Mutations in a minibinder against a Bradyrhizobium CVNH domain-containing protein

The target is a CVNH domain-containing protein from Bradyrhizobium, possibly a single domain of it: MRNMAMLAVATILSAATAARADSVPVERGYYVRSDTPCQQASNATITLFNGISFGNAHLECRKPAIQKLADGSFQITEHCRDTQGRGGPWTALTTTYAVPSRTEFMRMTPYGKASFRYCKQSDLPEPWSTTDLGSYGVK

The starting design is an 84-residue minibinder: MSKKEGYEVKIKDIPFDYKIIKKIFEEIIKNFDPKTKFKFKFKFKNGGSAELKAKAGELNTLYLYIKMFFSAADIKEIEIKQLN

Modelled complex:
């Protein structure tokens, strides 16, 4: 019997799921600024990696484009606009991510940088500790 | 005479929102050469801080990054210092 074909089919099906389409090689889930304890997370210090991009609450962003740079970092460009009022024009915003491990990254822009590390949901305050992340493949 | 007395402001003890931040940036854009550099230090109510540097001419773009990265309601203090 063709055991290699069965393994290849199963592997291909697993690889075709959204779980393999990650833009940056970090764990999906919540990250908090490294200078802030997980239990003290706030909307100013927390971000969610959903496998494609990092979340934000205050801009509408679309068309993420990812480029891996020669130094191993990842550049994400999104076209964003203010969600208030009429929305305004779309502006390209580029953010670069250095990834020293699967649970840490440094977020860099022309204006500054910040380090983040992974926080388990159980270590976060409400509402993040109870947010259902199952749709993003986070355990 | 030189401009060594650079602009320096500390804003605290108010309920920040994005309109206040935008107004601050508009004043800097209006009153300074576009190449003038500034440092912005944000201190947050729950701890932590962020330090950003930008030229006056870049502040409309910096404003969008701030909206992307920070909830204005979590800001406790903004320190602004002219660098050149």
């Amino acid at each position: 019997m063709r055991n290699m074909a069965m393994l290849a089919v199963a592997t291909i099906l697993s690889a075709a799921t959204a779980a393999r389409a990650d833009s940056v090689p970090v764990e999906r889930g919540y990250y908090v600024r490294s200078d802030t304890p997980c239990q003290q997370a706030s909307n100013a210090t927390i971000t969610l990696f959903n496998g494609i991009s990092f979340g934000n609450a205050h801009l509408e962003c679309r068309k993420p484009a990812i480029q891996k740079l020669a130094d191993g970092s990842f550049q994400i460009t999104e076209h964003c606009r203010d969600t208030q009022g009429r929305g305004g024009p779309w502006t390209a915003l580029t953010t670069t991510y250095a990834v020293p491990s699967r649970t840490e990254f440094m977020r860099m822009t022309p204006y500054g940088k910040a380090s983040f590390r992974y926080c388990k949901q159980s270590d976060l305050p409400e509402p993040w500790s109870t947010t259902d992340l199952g749709s993003y493949g986070v355990k | 005479m030189s401009k060594k007395e650079g602009y320096e402001v500390k804003i605290k003890d108010i309920p920040f929102d994005y309109k206040i931040i935008k107004k601050i940036f508009e004043e800097i854009i209006k009153n300074f050469d576009p190449k003038t550099k500034f440092k912005f230090k944000f201190k947050f109510k729950n701890g932590g801080s962020a330090e950003l540097k930008a030229k006056a001419g870049e502040l409309n773009t910096l404003y969008l990054y701030i909206k992307m990265f920070f909830s204005a309601a979590d800001i406790k203090e903004i320190e602004i210092k002219q660098l050149n």

The site combines target strand residues, including R33, L59, L93 and T109, with loops around S42, H58 and Y111. The binder meets it mainly through its second helix, its third strand and nearby loops. All structures and effects on binding described here are computed, not measured. Each variant is made from, and compared with, the best design so far, called the working design.

The first variant changes G to L at position 47, where the binder's third strand only grazes target T45. The mutation is predicted to diminish binding greatly, and no reliable pose emerges. There may be no room for a side chain, or the backbone may need glycine's flexibility.

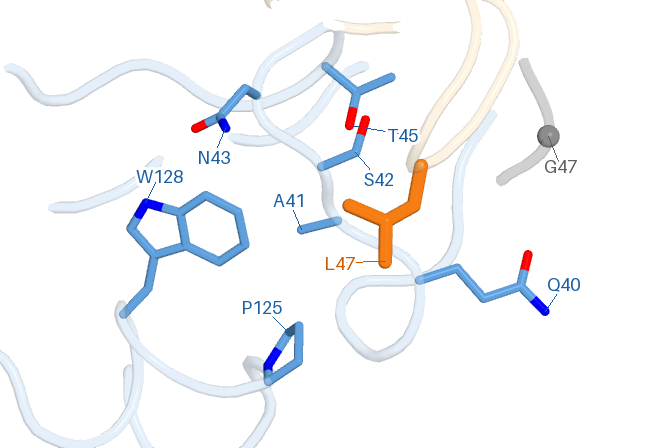
G to L at position 47, overlaid on the earlier pose near target S42, N43 and T45, with the old side chain gray, the new one orange and target residues blue. In every panel, a dashed line is a polar contact in that particular model; only those that persist from model to model count as bonds in the text.

Binder F44, in the second strand, rests against target A44. With F to Y at position 44, the modelled interaction gets weaker. The ring still meets A44, and binder Y65 gains contact with target P110, so the contacts do not explain the loss.

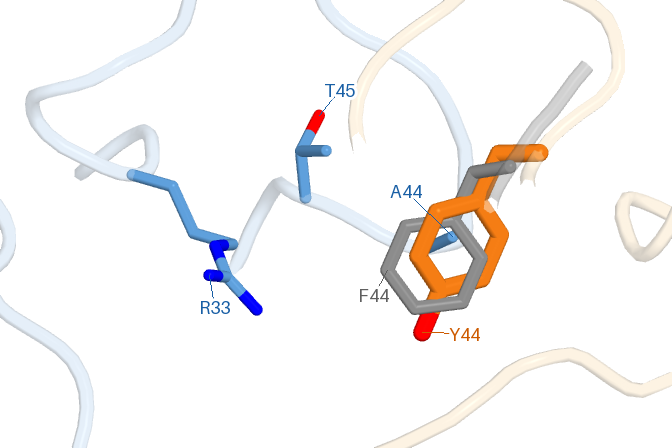
F to Y at position 44, with target R33, A44 and T45.

Two mutations in the second helix come together, Y to F at position 65 and F to L at position 69. Y65 lies against target L93, T94, T109 and Y111 and hydrogen-bonds to the T94 backbone, while F69 covers target R107 and T109. The result is a large predicted loss. F65 lacks the hydroxyl for that bond, and the smaller L69 hardly reaches the target. Either could be responsible.

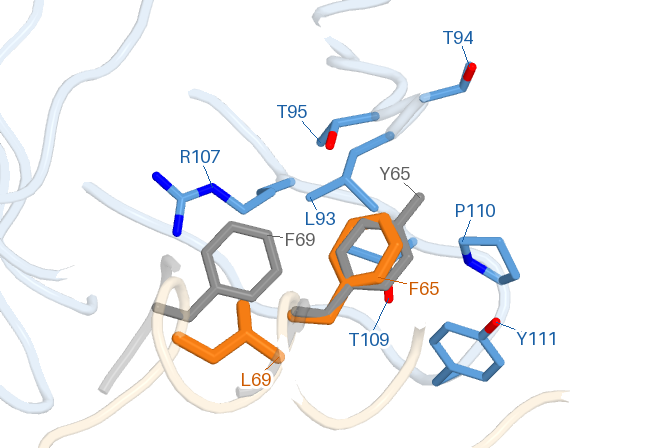
Y to F at position 65 and F to L at position 69, with target T94, R107, T109 and Y111.

Binder N46, a loop residue, touches target S42. Changing N to V at position 46 gives a much poorer predicted binder, whose placement on the target is uncertain. Branched valine may not tolerate a loop conformation that asparagine adopts easily.

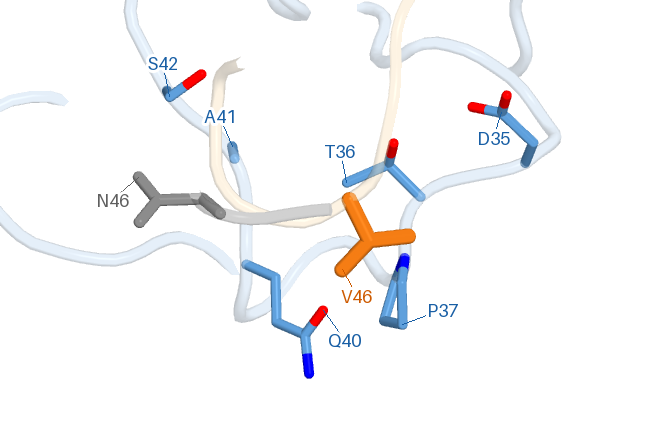
N to V at position 46, overlaid on the earlier pose near target Q40, A41 and S42.

In the third strand, binder E51 only brushes target Y111 and G112. E to Y at position 51 leaves predicted binding about the same. The tyrosine is equally peripheral, and the mutation is not kept.

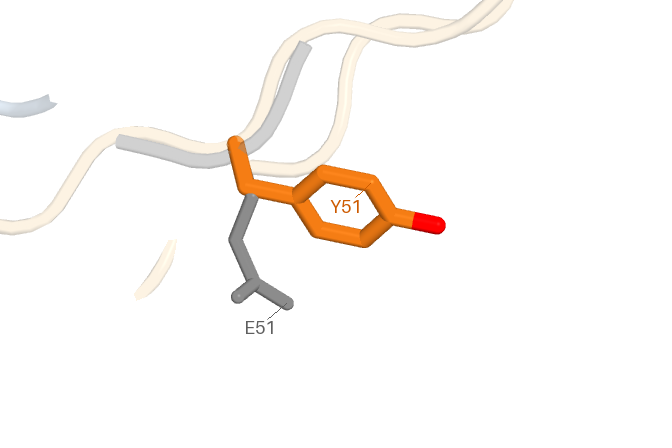
E to Y at position 51, with no target residue near enough to draw.

F to K at position 44 replaces the ring that rests on target A44. This is predicted to be very harmful. The lysine sits near the like-charged target R33, the pose shifts, and binder S49 and D74 lose hydrogen bonds to target R33 and A44, respectively. Repulsion and lost packing probably both contribute.

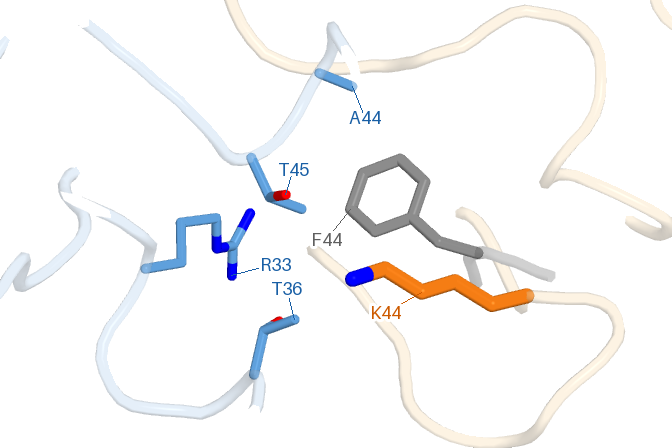
F to K at position 44, with target R33, T36, A44 and T45.

Another variant pairs Y to R at position 63 with M to S at position 68, both in the second helix. Y63 scarcely meets target D82, whereas M68 sits against target N56, L59 and L93. The modelled interaction weakens. R63 forms a salt bridge with D82, but the short S68 makes only glancing contact, which may cost more than the bridge supplies.

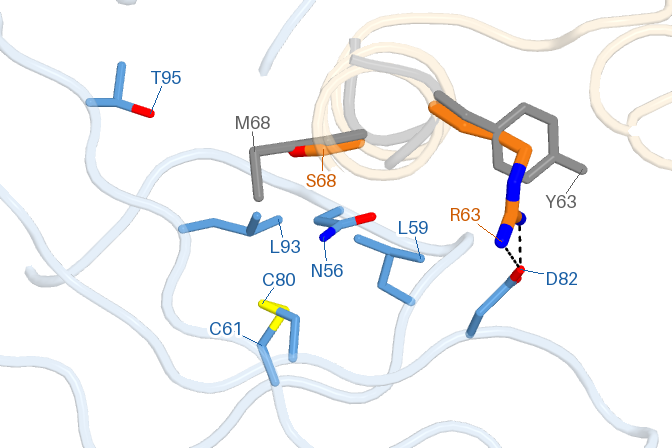
Y to R at position 63 and M to S at position 68, with target N56, L59, D82 and L93.

Binder D74, in a loop, touches target A44 and hydrogen-bonds to the backbone of N43 and A44. D to E at position 74 is predicted to boost binding. The glutamate gives up those bonds but lies along S42, N43 and A44. Binder F44 also reaches target T45, and binder S71 forms a backbone hydrogen bond with N43, suggesting that the longer side chain lets this region settle more closely. This variant becomes the working design.

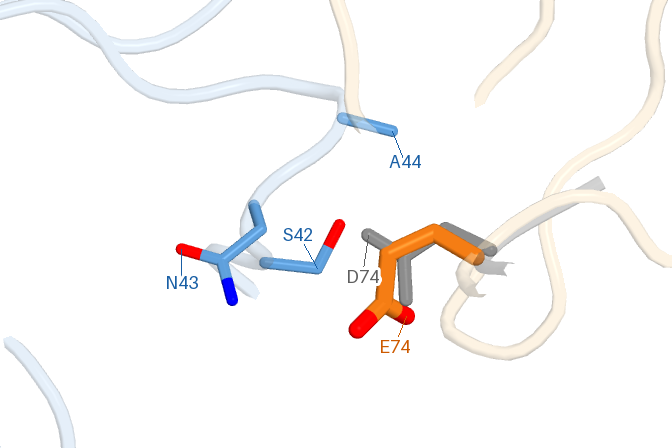
D to E at position 74, with target S42, N43 and A44.

In the working design, binder L52 of the third strand makes only marginal contact with target Y111 and G112. L to E at position 52 brings a predicted gain and is carried forward. E52 packs against Y111 and hydrogen-bonds to the G112 backbone, a bond that leucine's side chain cannot form and a likely source of the gain.

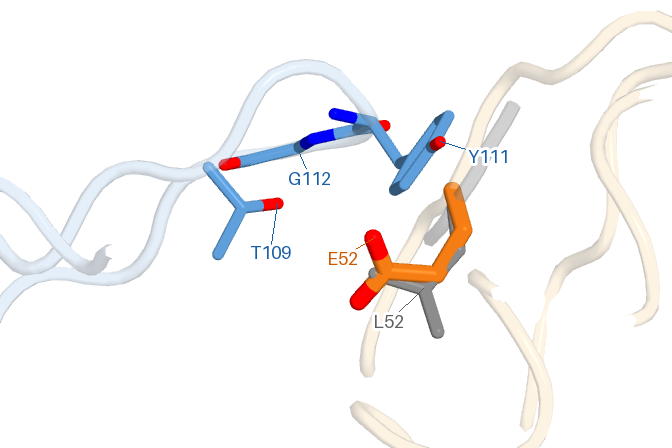
L to E at position 52, with target T109, Y111 and G112.

The next variant combines L to E at position 64 with M to K at position 68. L64 contacts target L59, T91 and L93, and M68 contacts N56, L59 and L93. The pair is predicted to be helpful, and both join the working design. E64 retains only L93. K68 stays against L59, hydrogen-bonds to N56, makes a backbone bond with A57 and forms a salt bridge with target E78. Elsewhere, binder F69 gains target T95, while binder Y18 loses its hydrogen bond to target H58 and binder K67 its packing against target D82. Lysine plausibly suits this spot by offering both a nonpolar stem and a charged tip, although neither mutation is tested alone.

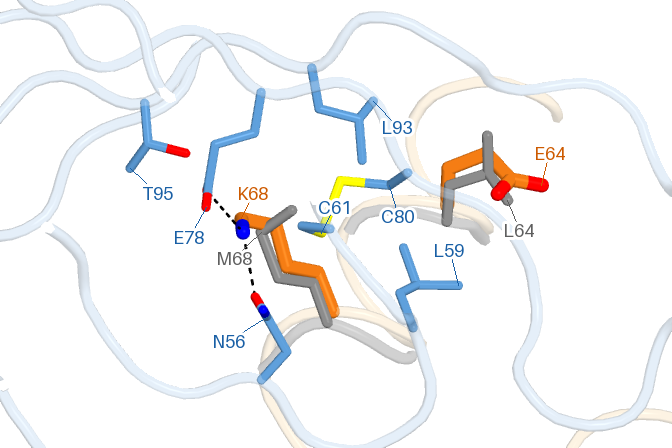
L to E at position 64 and M to K at position 68, with target N56, L59, E78 and L93.

E to I at position 52 and E to Q at position 74 together replace the glutamates that contact target Y111 and G112 and the S42 loop, respectively. Predicted binding falls sharply. I52 keeps Y111 but cannot bond to G112, and Q74 keeps N43 and A44 but loses S42. Both losses may matter, and their shares cannot be separated.

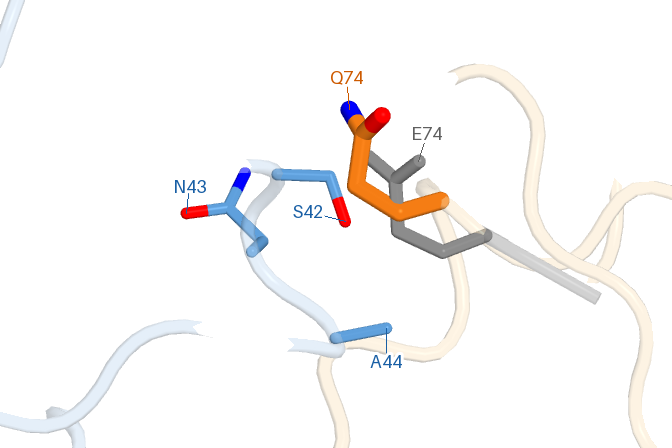
E to Q at position 74, with target S42, N43 and A44.

Binder F44 now spans target A44 and T45. With F to V at position 44, the modelled interaction gets much weaker. Valine reaches only A44. Binder S49 and S71 lose backbone hydrogen bonds to target D35 and N43, respectively, and binder F70 leaves A44. Since tyrosine and lysine also fare worse, the position seems to need a large, wholly nonpolar side chain that supports its neighbors.

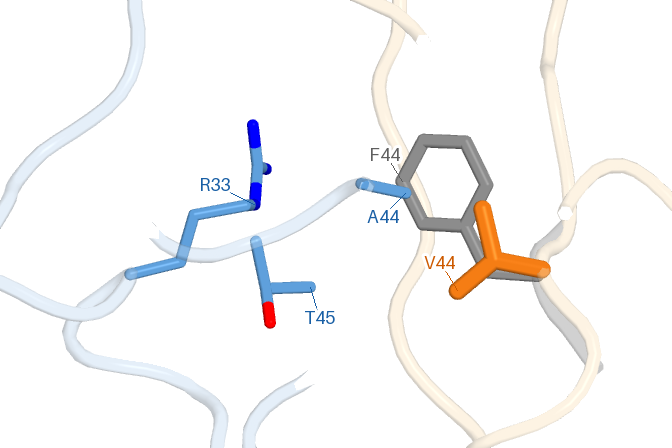
F to V at position 44, with target R33, A44 and T45.

E to Q at position 51 neutralizes a residue lying at the fringe of target Y111 and G112. It is predicted to be harmless but brings no gain, and is set aside. Glutamine remains just as distant.

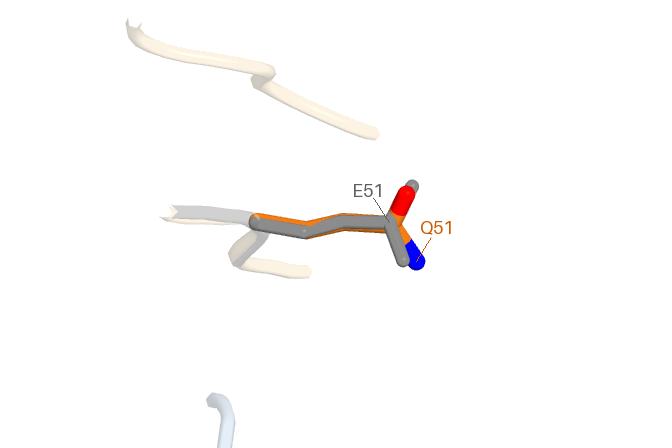
E to Q at position 51, with no target residue near enough to draw.

K to T at position 53 is tried alongside E to I at position 74. K53 pairs through its backbone with target Y111, and E74 lies along target S42, N43 and A44. The variant is a poorer predicted binder. T53 preserves the backbone bond, but I74 touches only A44, and contacts of binder S49 with target D35 and binder F69 with target T95 disappear. Reduced coverage of the loop is a plausible cause, though the threonine may contribute.

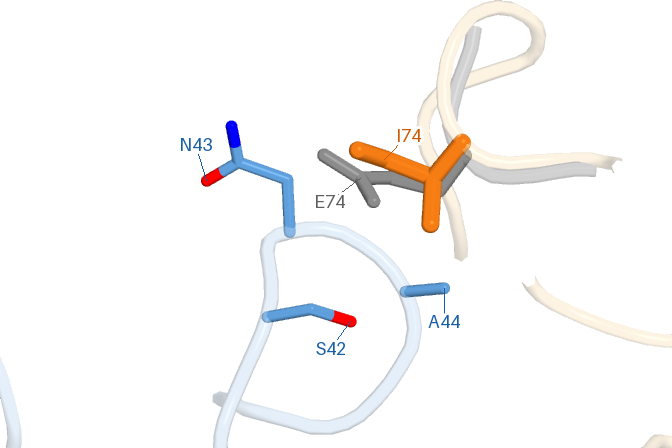
E to I at position 74, with target S42, N43 and A44.

Binder A50, in the third strand, barely reaches target R33. A to E at position 50 has no appreciable effect on predicted binding and is not retained. E50 does form salt bridges with target R33 and R107, but the cost of stripping water from these charges may offset their attraction.

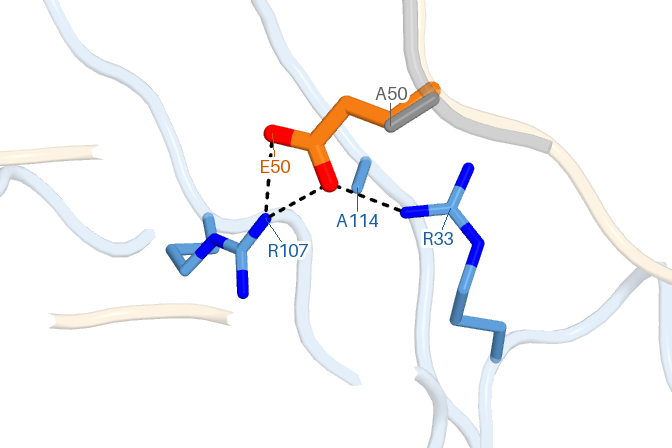
A to E at position 50, with target R33, R107 and A114.

E to K at position 51 reverses the charge at the edge of target Y111 and G112. The modelled interaction is essentially unchanged, so the working design stands. Lysine only skims those residues and target K113, consistent with a side chain that contributes little to the interface.

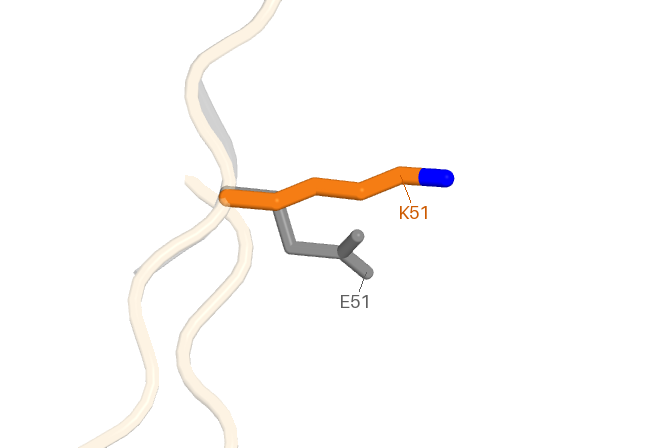
E to K at position 51, with no target residue near enough to draw.

The best design overall carries L to E at position 52, L to E at position 64, M to K at position 68 and D to E at position 74. It is a far better predicted binder than the start, with a confidently modelled interface: MSKKEGYEVKIKDIPFDYKIIKKIFEEIIKNFDPKTKFKFKFKFKNGGSAEEKAKAGELNTLYEYIKKFFSAAEIKEIEIKQLN

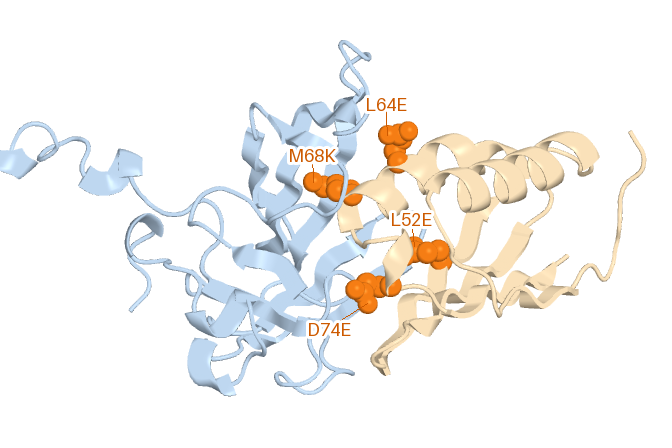
The final complex, with the target pale blue, the binder pale orange and side chains that differ from the start as orange spheres.

For this target, the predictions favor an aromatic center bordered by polar contacts. Binder Y65 and F69 cover the target strands around T94 and T109, with the tyrosine hydroxyl bonded to backbone, and are best kept together. Target Y111 is surrounded by the binder's third strand and second helix, where glutamate at position 52 adds a bond to G112. Near target L59 and E78, lysine at position 68 is favored in combination with glutamate at position 64. The target's S42 to T45 loop is best served by phenylalanine at binder position 44 and glutamate at position 74.

The predictions argue against smaller, charged or hydroxyl-bearing replacements for F44, and against nonpolar branched residues in place of N46 or G47. Serine at position 68 is also suspect, though tested only in a pair. Position 51 tolerates varied chemistry, and added salt bridges, as at position 50, do not guarantee a predicted gain.